# Redesigning a nanobody against a Rhodococcus nitroreductase domain-containing protein

The target, a nitroreductase domain-containing protein from Rhodococcus: MGTGGTPSERTSLSLGSGAFQVYDESISDRLSDLLSHYFDHPRMYCFAQDWRGIQFFILDKLTQNKPETMVYIYDPARGIAEELLPYGLLLLRIADGTILNGCALDRFAFWLQQAGLSSLDVGQCITPRVFVFLGGNEEDYDTDPRSAIRPALRVCILEDEKEAER

The starting nanobody, numbered sequentially like the target: EVQLVESGGGLVQTGGSLRLSCTASGSLFRFYRMGWYRQVPGTQYELVAGISIFGTTKYEDSVKGRFTISRDNAKNTLYLQMNSLKPEDTGMYYCAGRRIGRRLLSWGQGTQVTVSS

A model of the two together, with the target as the first chain:
Amino acid sequence: MGTGGTPSERTSLSLGSGAFQVYDESISDRLSDLLSHYFDHPRMYCFAQDWRGIQFFILDKLTQNKPETMVYIYDPARGIAEELLPYGLLLLRIADGTILNGCALDRFAFWLQQAGLSSLDVGQCITPRVFVFLGGNEEDYDTDPRSAIRPALRVCILEDEKEAER
Amino acid sequence: EVQLVESGGGLVQTGGSLRLSCTASGSLFRFYRMGWYRQVPGTQYELVAGISIFGTTKYEDSVKGRFTISRDNAKNTLYLQMNSLKPEDTGMYYCAGRRIGRRLLSWGQGTQVTVSS
């Protein structure tokens, strides 16, 4: 049982009813380890995601005190990873809420309505029925909306199992 | 599916150098983790050098300090600079890569490297 209010302990932050999620230290550590292993790149620091499972990270945790450090995204559904913007600017966008402008809020609100939910829990994301890089449509959630909820930890390591034939 | 084409192999004397190139088709090269593999006839493929999508490199112990892997995402090209070549470096060298989210490697056709004494 922690003291809860210590300066060194970070809790999660949810913006836009879970549209953008800043991870607590526990989730961040697990995702950081997972992505460092997955990308074969040491000391990655994964600190946030949006509702689509897009992970926000920096390449070297030791540079997190430098505002010029580049933030990257990893989008499991599209099978891409790319630079986004400097860490200091991202933190400002989180603080003033403008990060939500890039989170496809209309699509997220529609999904919440269809699912009968008021929010999405931190650490969970919504995946399309078939990942885009496998030929799917990123807006294809026409099955039961709640069945599309996935833990980020599971989504980040999904691979095409069907290629393992013969 | 990415198409990979190697070049730069050939015959070289011990102590010589070669630079292998591998050009990838399409616009998705930057999302591939890439590597150079080699096969001596009758043996399994072995990773010689690898490079992640973020530029982290790794090398087989026998080539460390002699070989350098690099990539140029703007040119869709992977390189292997091979210096201080030895007869045991002789083999067929393959460019191979795996895209984010895919399990299986995509392979080039290979290029022969022969190091004479």
């Amino acid at each position: 049982m922690g003291t809860g209010g210590t300066p060194s302990e970070r809790t999660s932050l949810s913006l836009g009813s879970g549209a953008f999620q800043v991870y607590d230290e526990s989730i961040s550590d697990r995702l950081s380890d997972l992505l460092s292993h997955y990308f074969d790149h040491p000391r990655m620091y994964c600190f946030a995601q949006d509702w689509r499972g897009i992970q926000f990270f920096i390449l070297d945790k030791l540079t997190q005190n430098k505002p010029e450090t580049m933030v990257y995204i990893y989008d499991p559904a599209r099978g891409i990873a790319e630079e986004l913007l400097p860490y200091g600017l991202l933190l400002l966008r989180i603080a003033d809420g403008t990060i939500l402008n890039g989170c496809a809020l209309d699509r997220f609100a529609f999904w919440l309505q269809q699912a009968g939910l008021s929010s999405l829990d931190v650490g969970q994301c919504i995946t399309p029925r078939v990942f885009v890089f496998l030929g799917g449509n990123e807006e294809d959630y026409d099955t039961d909306p709640r069945s599309a909820i996935r833990p980020a930890l599971r989504v980040c390591i999904l691979e095409d199992e069907k290629e393992a034939e013969r | 599916e990415v198409q990979l084409v190697e070049s730069g192999g050939g015959l070289v004397q011990t102590g010589g150098s070669l630079r292998l190139s591998c050009t990838a088709s399409g616009s998705l090269f930057r999302f591939y983790r890439m590597g150079w593999y080699r096969q001596v006839p009758g043996t399994q493929y072995e990773l010689v050098a690898g490079i992640s999508i973020f530029g982290t490199t790794k090398y087989e112990d026998s080539v460390k300090g002699r070989f350098t892997i690099s990539r140029d995402n703007a040119k869709n090209t992977l390189y292997l600079q091979m210096n201080s070549l030895k007869p045991e470096d002789t083999g067929m060298y393959y460019c191979a890569g795996r895209r984010i989210g895919r399990r299986l490697l995509s392979w080039g056709q290979g290029t022969q490297v022969t190091v004479s004494s």

All structures and binding changes here were computed, and none was confirmed by measurement.

1. The first candidate changed the nanobody's threonine 56 to histidine in CDR2, where threonine hydrogen-bonded to the target's His41. Under this substitution, predicted affinity held steady. The new ring lay against the target's His41 and Pro42, apparently an even trade for the hydrogen bond. The starting design remained the reference, the best so far.

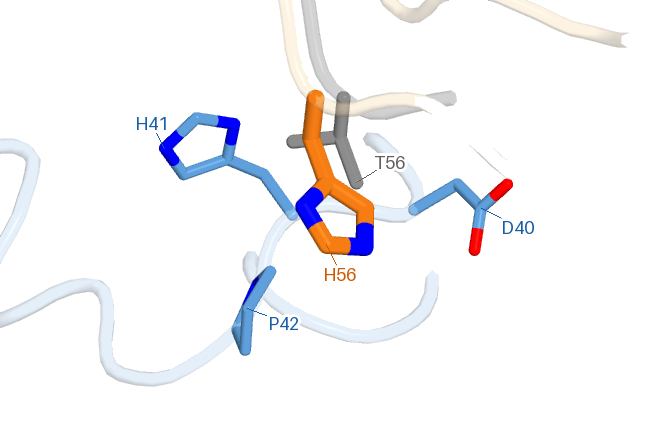
Threonine 56 to histidine near the target's Asp40, His41 and Pro42, with the old side chain gray, the new one orange and target residues blue. Here and below, any dashes link polar atoms that lie close in one sampled model; the text goes by what most predictions agree on, which may be fewer bonds.

2. Next came arginine 33 to tryptophan in CDR1, with isoleucine 53 to tryptophan and lysine 58 to arginine in CDR2. The originals had, respectively, hydrogen-bonded to the target's Tyr38 backbone, touched Phe39 and formed a salt bridge with Asp40. Computed against the reference, the outcome was strongly negative for binding. No reliable pose emerged; the bulky tryptophans may have crowded the interface.

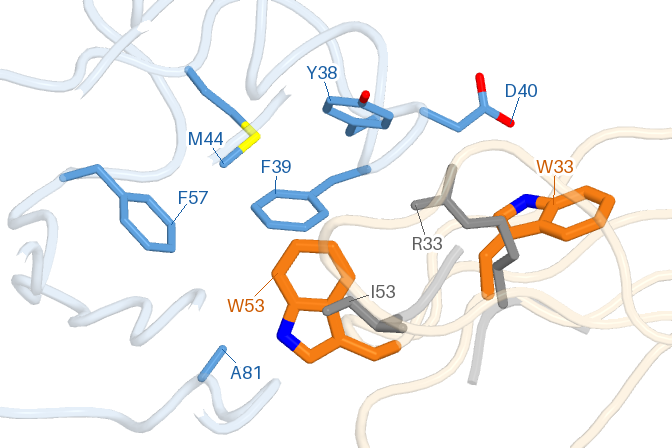
Arginine 33 and isoleucine 53 to tryptophan, near the target's Tyr38, Phe39 and Asp40.

3. Glycine 101 to arginine altered a CDR3 residue whose backbone hydrogen-bonded to the target's Tyr38. My guess from the prediction was that this greatly weakened binding. The nanobody could not be placed with confidence, leaving no contacts to explain why.

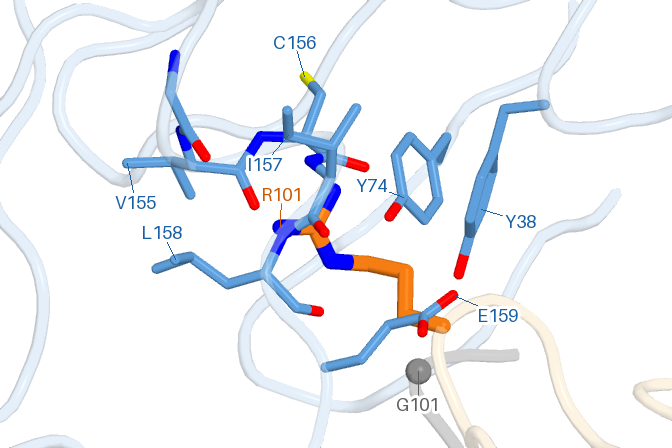
Glycine 101 to arginine, overlaid on the earlier pose near the target's Tyr38, Tyr74 and Val155.

4. Threonine 56 to tryptophan again replaced the hydrogen-bond partner of the target's His41. Predicted affinity fell sharply, and the pose was uncertain. Since histidine had fitted, tryptophan was perhaps too large.

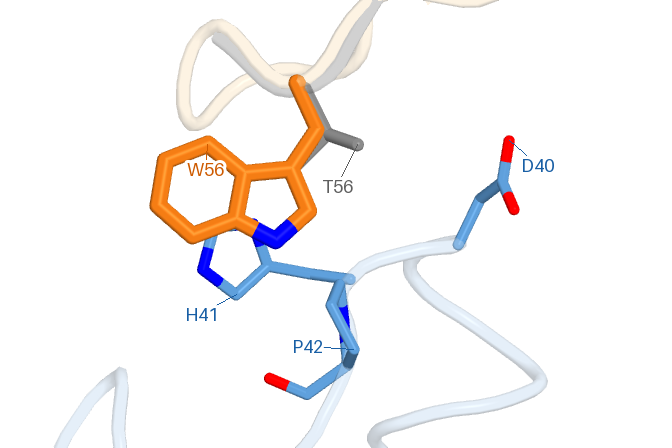
Threonine 56 to tryptophan, overlaid on the earlier pose near the target's His41 and Pro42.

5. This candidate combined arginine 33 to isoleucine with arginine 98 to histidine and arginine 102 to histidine in CDR3. Arg33 had bonded to the target's Tyr38 backbone and Arg102 had touched its Phe133, while Arg98 lacked a steady partner. The computed outcome was negative for binding. Yet all three made contact with the target's Tyr38, Ile33 also reaching Phe39, and His102 reaching Phe133 and Leu158. Shedding positive charge beside an acidic stretch of the target may have outweighed this.

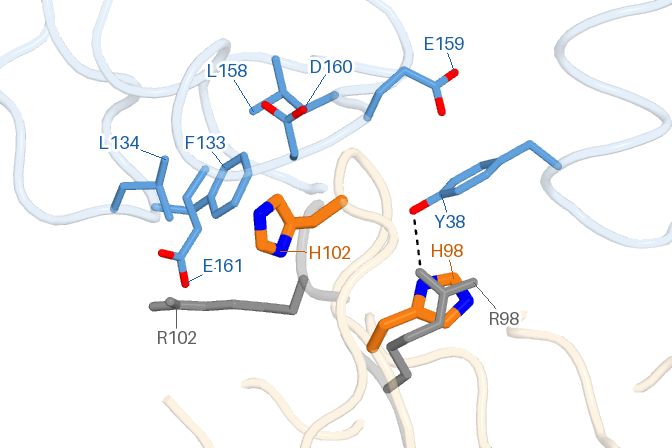
Arginines 98 and 102 to histidine, near the target's Tyr38, Phe133 and Leu158.

6. Arginine 98 to tryptophan, isoleucine 100 to phenylalanine and arginine 103 to lysine all fell in CDR3. Ile100 had nestled against the target's Phe39, Tyr74, Gly79 and Ile80; Arg103 only grazed Asp160, Glu163 and Ala164, and Arg98 had no stable contact. The modelling suggested much weaker binding. Without a dependable pose, crowding at position 100 was only one possible cause.

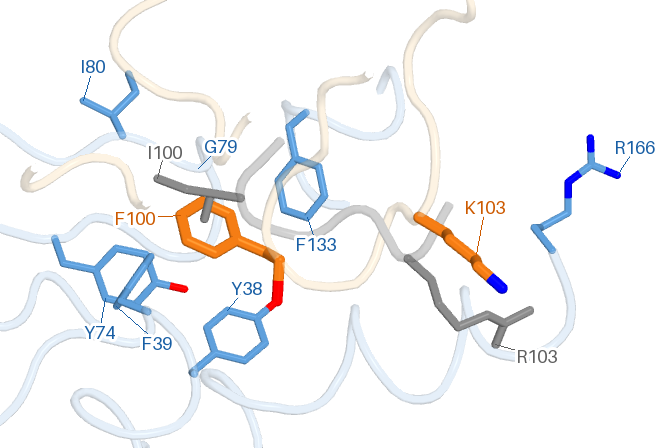
Isoleucine 100 to phenylalanine and arginine 103 to lysine, near the target's Phe39, Tyr74 and Phe133.

7. Phenylalanine 31 to glutamine in CDR1 and serine 52 to asparagine in CDR2 accompanied glycine 101 to arginine. On the target, Phe31 had touched Ile80 and Ala81, Ser52 had brushed Phe39 through His41, and Gly101 had bonded to Tyr38. Predicted affinity went up, making this the reference.

Gln31 kept the target's Ile80 contact and hydrogen-bonded to its Ala81 backbone, while Asn52 bonded to the backbone of Phe39 and Asp40. Arg101 kept the Tyr38 bond, lay along the target's Tyr74, Pro76, Gly79 and Phe133, and bonded to the backbone of Pro76 and Val155. The nanobody's Arg30 lost its salt bridge to the target's Glu82. Because Arg101 alone had fared badly, it probably depended on one or both companions.

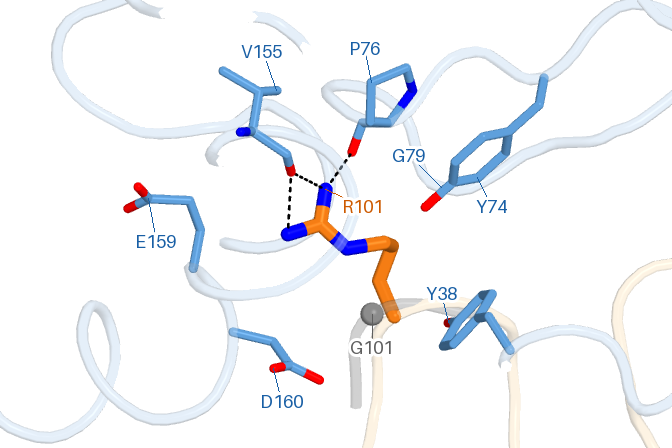
Glycine 101 to arginine, near the target's Tyr38, Tyr74, Pro76 and Val155.

8. Glutamine 31 to aspartate and isoleucine 100 to aspartate replaced residues that both touched the target's Ile80, with Ile100 also meeting Phe39, Tyr74 and Gly79. The computed effect on binding was strongly negative, with no trustworthy pose. Burying a carboxylate among hydrophobic side chains would plausibly be costly.

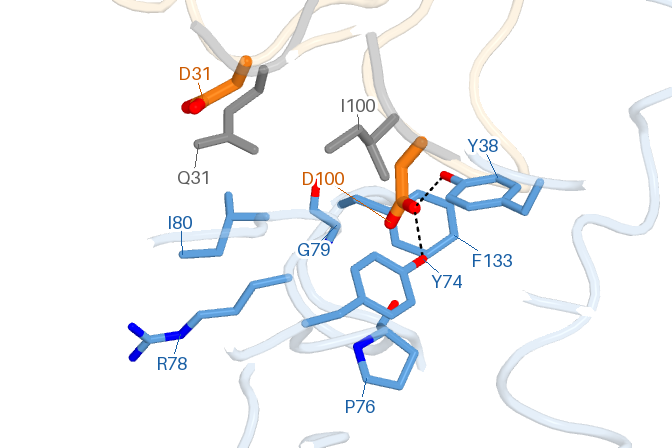
Glutamine 31 and isoleucine 100 to aspartate, near the target's Tyr74, Gly79 and Ile80.

9. Arginine 101 to serine shortened the side chain reaching the target's Tyr74, Pro76 and Val155. My guess, following the prediction, was weaker binding. Serine retained only the target's Tyr38 and Phe133 as partners, suggesting that arginine's length and hydrogen-bonding tip mattered in this background.

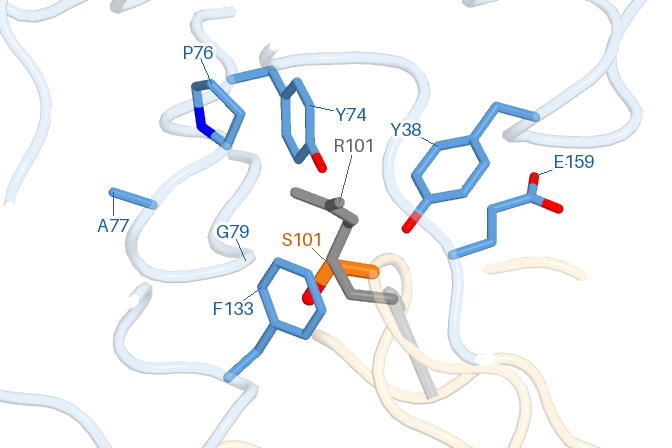
Arginine 101 to serine, near the target's Tyr38, Pro76 and Phe133.

10. Asparagine 52 to lysine, phenylalanine 54 to leucine and arginine 101 to isoleucine came together. Asn52 and Arg101 had bonded to the target's backbone, while Phe54, in CDR2, sat among its Phe39, His41, Phe57, Leu59 and Tyr72. Predicted affinity dropped steeply. No credible pose remained, and lost hydrogen bonds or an underfilled pocket could each have contributed.

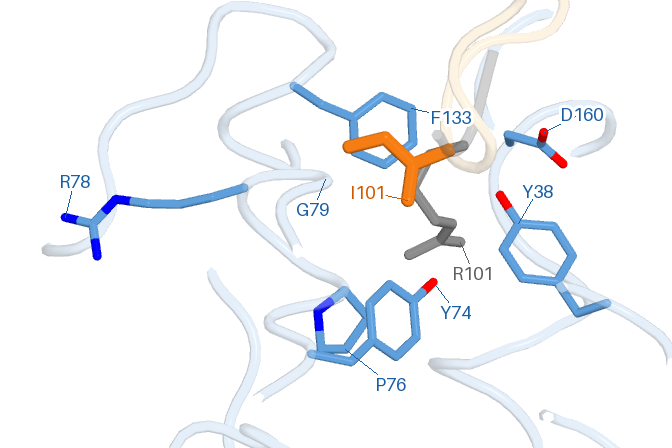
Arginine 101 to isoleucine, overlaid on the earlier pose near the target's Tyr38, Tyr74 and Pro76.

11. Threonine 56 to histidine was tried on the current reference, where threonine still bonded to the target's His41. The computed outcome was positive for binding, and the substitution was kept. His56 again rested on the target's His41 and Pro42, and the nanobody's Asn52 now bonded to His41 too. Asparagine may have supplied the bond that threonine gave up, which could explain the difference from candidate 1.

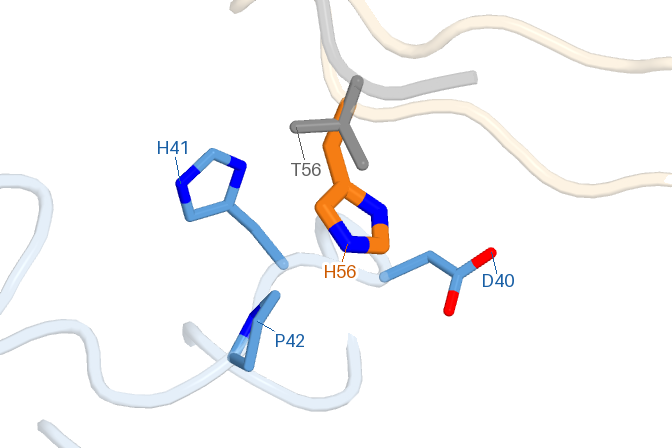
Threonine 56 to histidine, near the target's Asp40, His41 and Pro42.

12. Asparagine 52 to lysine was paired with arginine 98 to tyrosine. Asn52 had bonded to the target's Phe39, Asp40 and His41, and Arg98 by now formed a salt bridge with Glu159. The prediction pointed to far weaker binding and gave no convincing pose. Neither replacement was likely to reproduce those polar interactions.

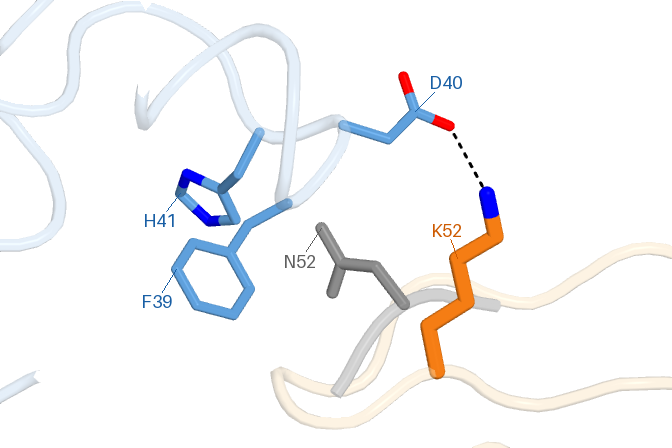
Asparagine 52 to lysine, near the target's Phe39, Asp40 and His41.

13. Asparagine 52 to tyrosine changed that same hydrogen-bonding residue alone. Predicted affinity went down. Tyrosine bonded to and leaned on the target's Asp40, but the nanobody's Ile53 lost contact with the target's Phe39, and its Phe54 and His56 with His41. The ring probably pushed CDR2 away.

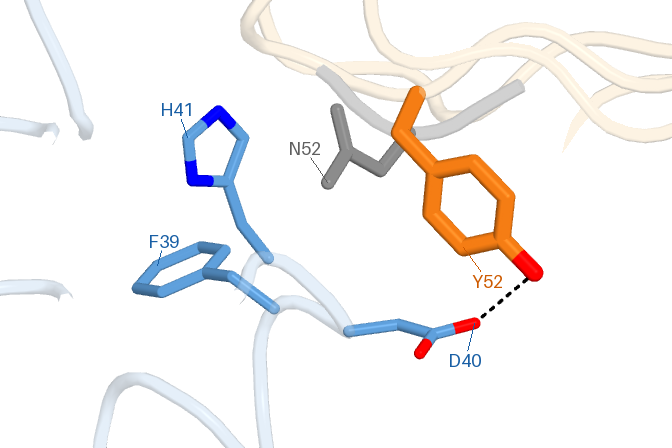
Asparagine 52 to tyrosine, near the target's Phe39, Asp40 and His41.

14. Glutamine 31 to phenylalanine and histidine 56 to threonine restored two starting residues. Gln31 had engaged the target's Ile80 and Ala81, and His56 its His41 and Pro42. The computed outcome was negative for binding. Phe31 touched the target's Ile80 and Glu82 without the Ala81 bond, and Thr56 regained His41 as a hydrogen-bond partner while Asn52 lost it. Either reversal could have contributed.

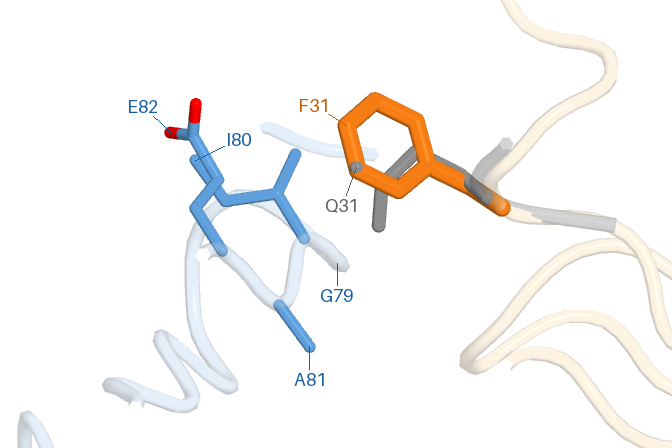
Glutamine 31 to phenylalanine, near the target's Ile80, Ala81 and Glu82.

15. Arginine 33 to lysine replaced the side chain bonded to the target's Tyr38 backbone. My guess from the model was that binding stayed about the same, so the reference stood. Lysine formed a salt bridge with the target's Asp40 instead, apparently a fair exchange.

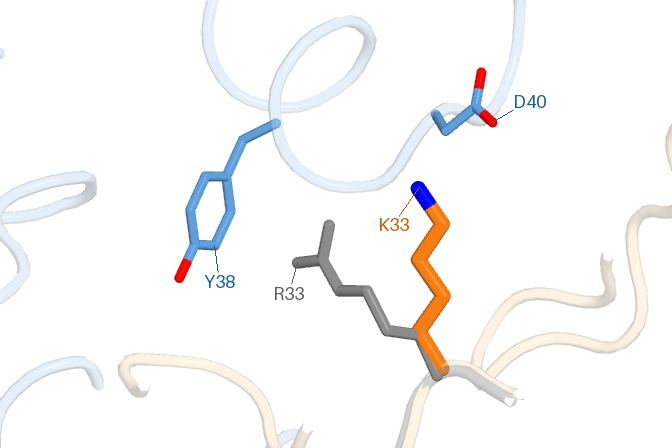
Arginine 33 to lysine, near the target's Tyr38 and Asp40.

16. Leucine 28 to aspartate in CDR1 joined arginine 102 to phenylalanine. Leu28 had no regular partner; Arg102 touched the target's Phe133 and Glu163, bonding to the former's backbone and pairing with the latter's charge. Predicted affinity rose, and both substitutions entered the reference. Phe102 lay against the same residues, Asp28 made no steady contact, and the nanobody's Arg103 picked up the target's Glu161. Aromatic packing was a plausible reason, though neither substitution was tested alone.

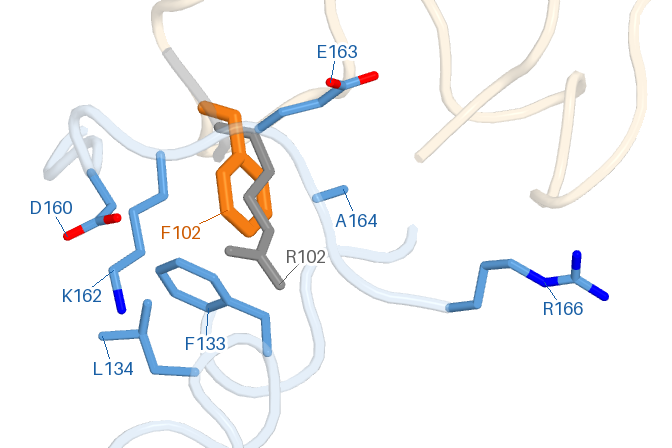
Arginine 102 to phenylalanine, near the target's Phe133 and Glu163.

17. Arginine 101 to tryptophan replaced a residue whose target partners now included Tyr38, Tyr74, Pro76, Phe133, Val155, Leu158 and Asp160. The computed outcome was strongly negative for binding. The pose shifted, tryptophan kept only Tyr38 and Tyr74, and the nanobody's Ile100 left the target's Ile80. The rigid ring probably could not follow arginine's path to the target's backbone.

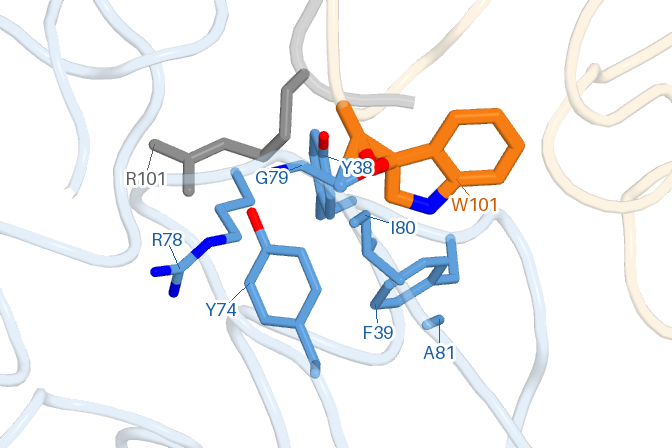
Arginine 101 to tryptophan near the target's Tyr38 and Tyr74, with the old binder overlaid on the new pose.

Candidate 16 was the best overall, with a confidently modelled interface and far stronger predicted binding than the start. It carried Asp28, Gln31, Asn52, His56, Arg101 and Phe102.

Its sequence: EVQLVESGGGLVQTGGSLRLSCTASGSDFRQYRMGWYRQVPGTQYELVAGINIFGHTKYEDSVKGRFTISRDNAKNTLYLQMNSLKPEDTGMYYCAGRRIRFRLLSWGQGTQVTVSS

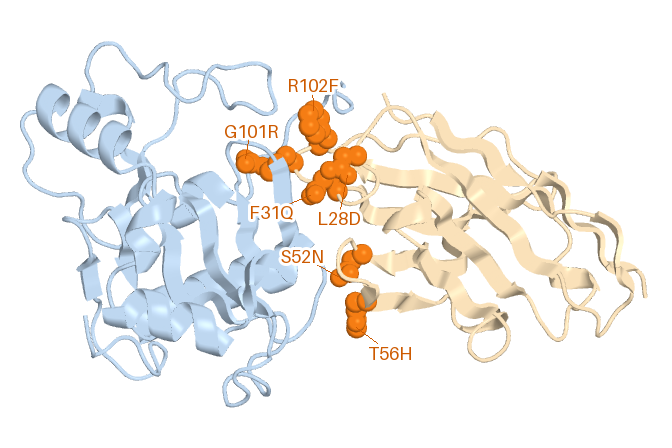
The final complex, with the target pale blue, the nanobody pale orange and side chains differing from the start as orange spheres.

The predictions favored a hydrophobic core, with the nanobody's Ile53, Phe54 and Ile100 gathered around the target's Phe39. Around it they favored side chains that hydrogen-bond to the target's backbone: glutamine at 31, compact asparagine at 52 and, in their company, long arginine at 101. Rings suited the edges, with the nanobody's His56 on the target's His41 and Pro42, and its Phe102 on Phe133. Positive residues at 33, 58, 98 and 103 complemented the target's Asp40, Glu159 and Glu161.

The predictions disfavored tryptophan at 56 or 101, serine at 101 and tyrosine at 52. Lysine at 52 and aspartate or phenylalanine at 100 also looked risky, though each appeared only alongside other substitutions.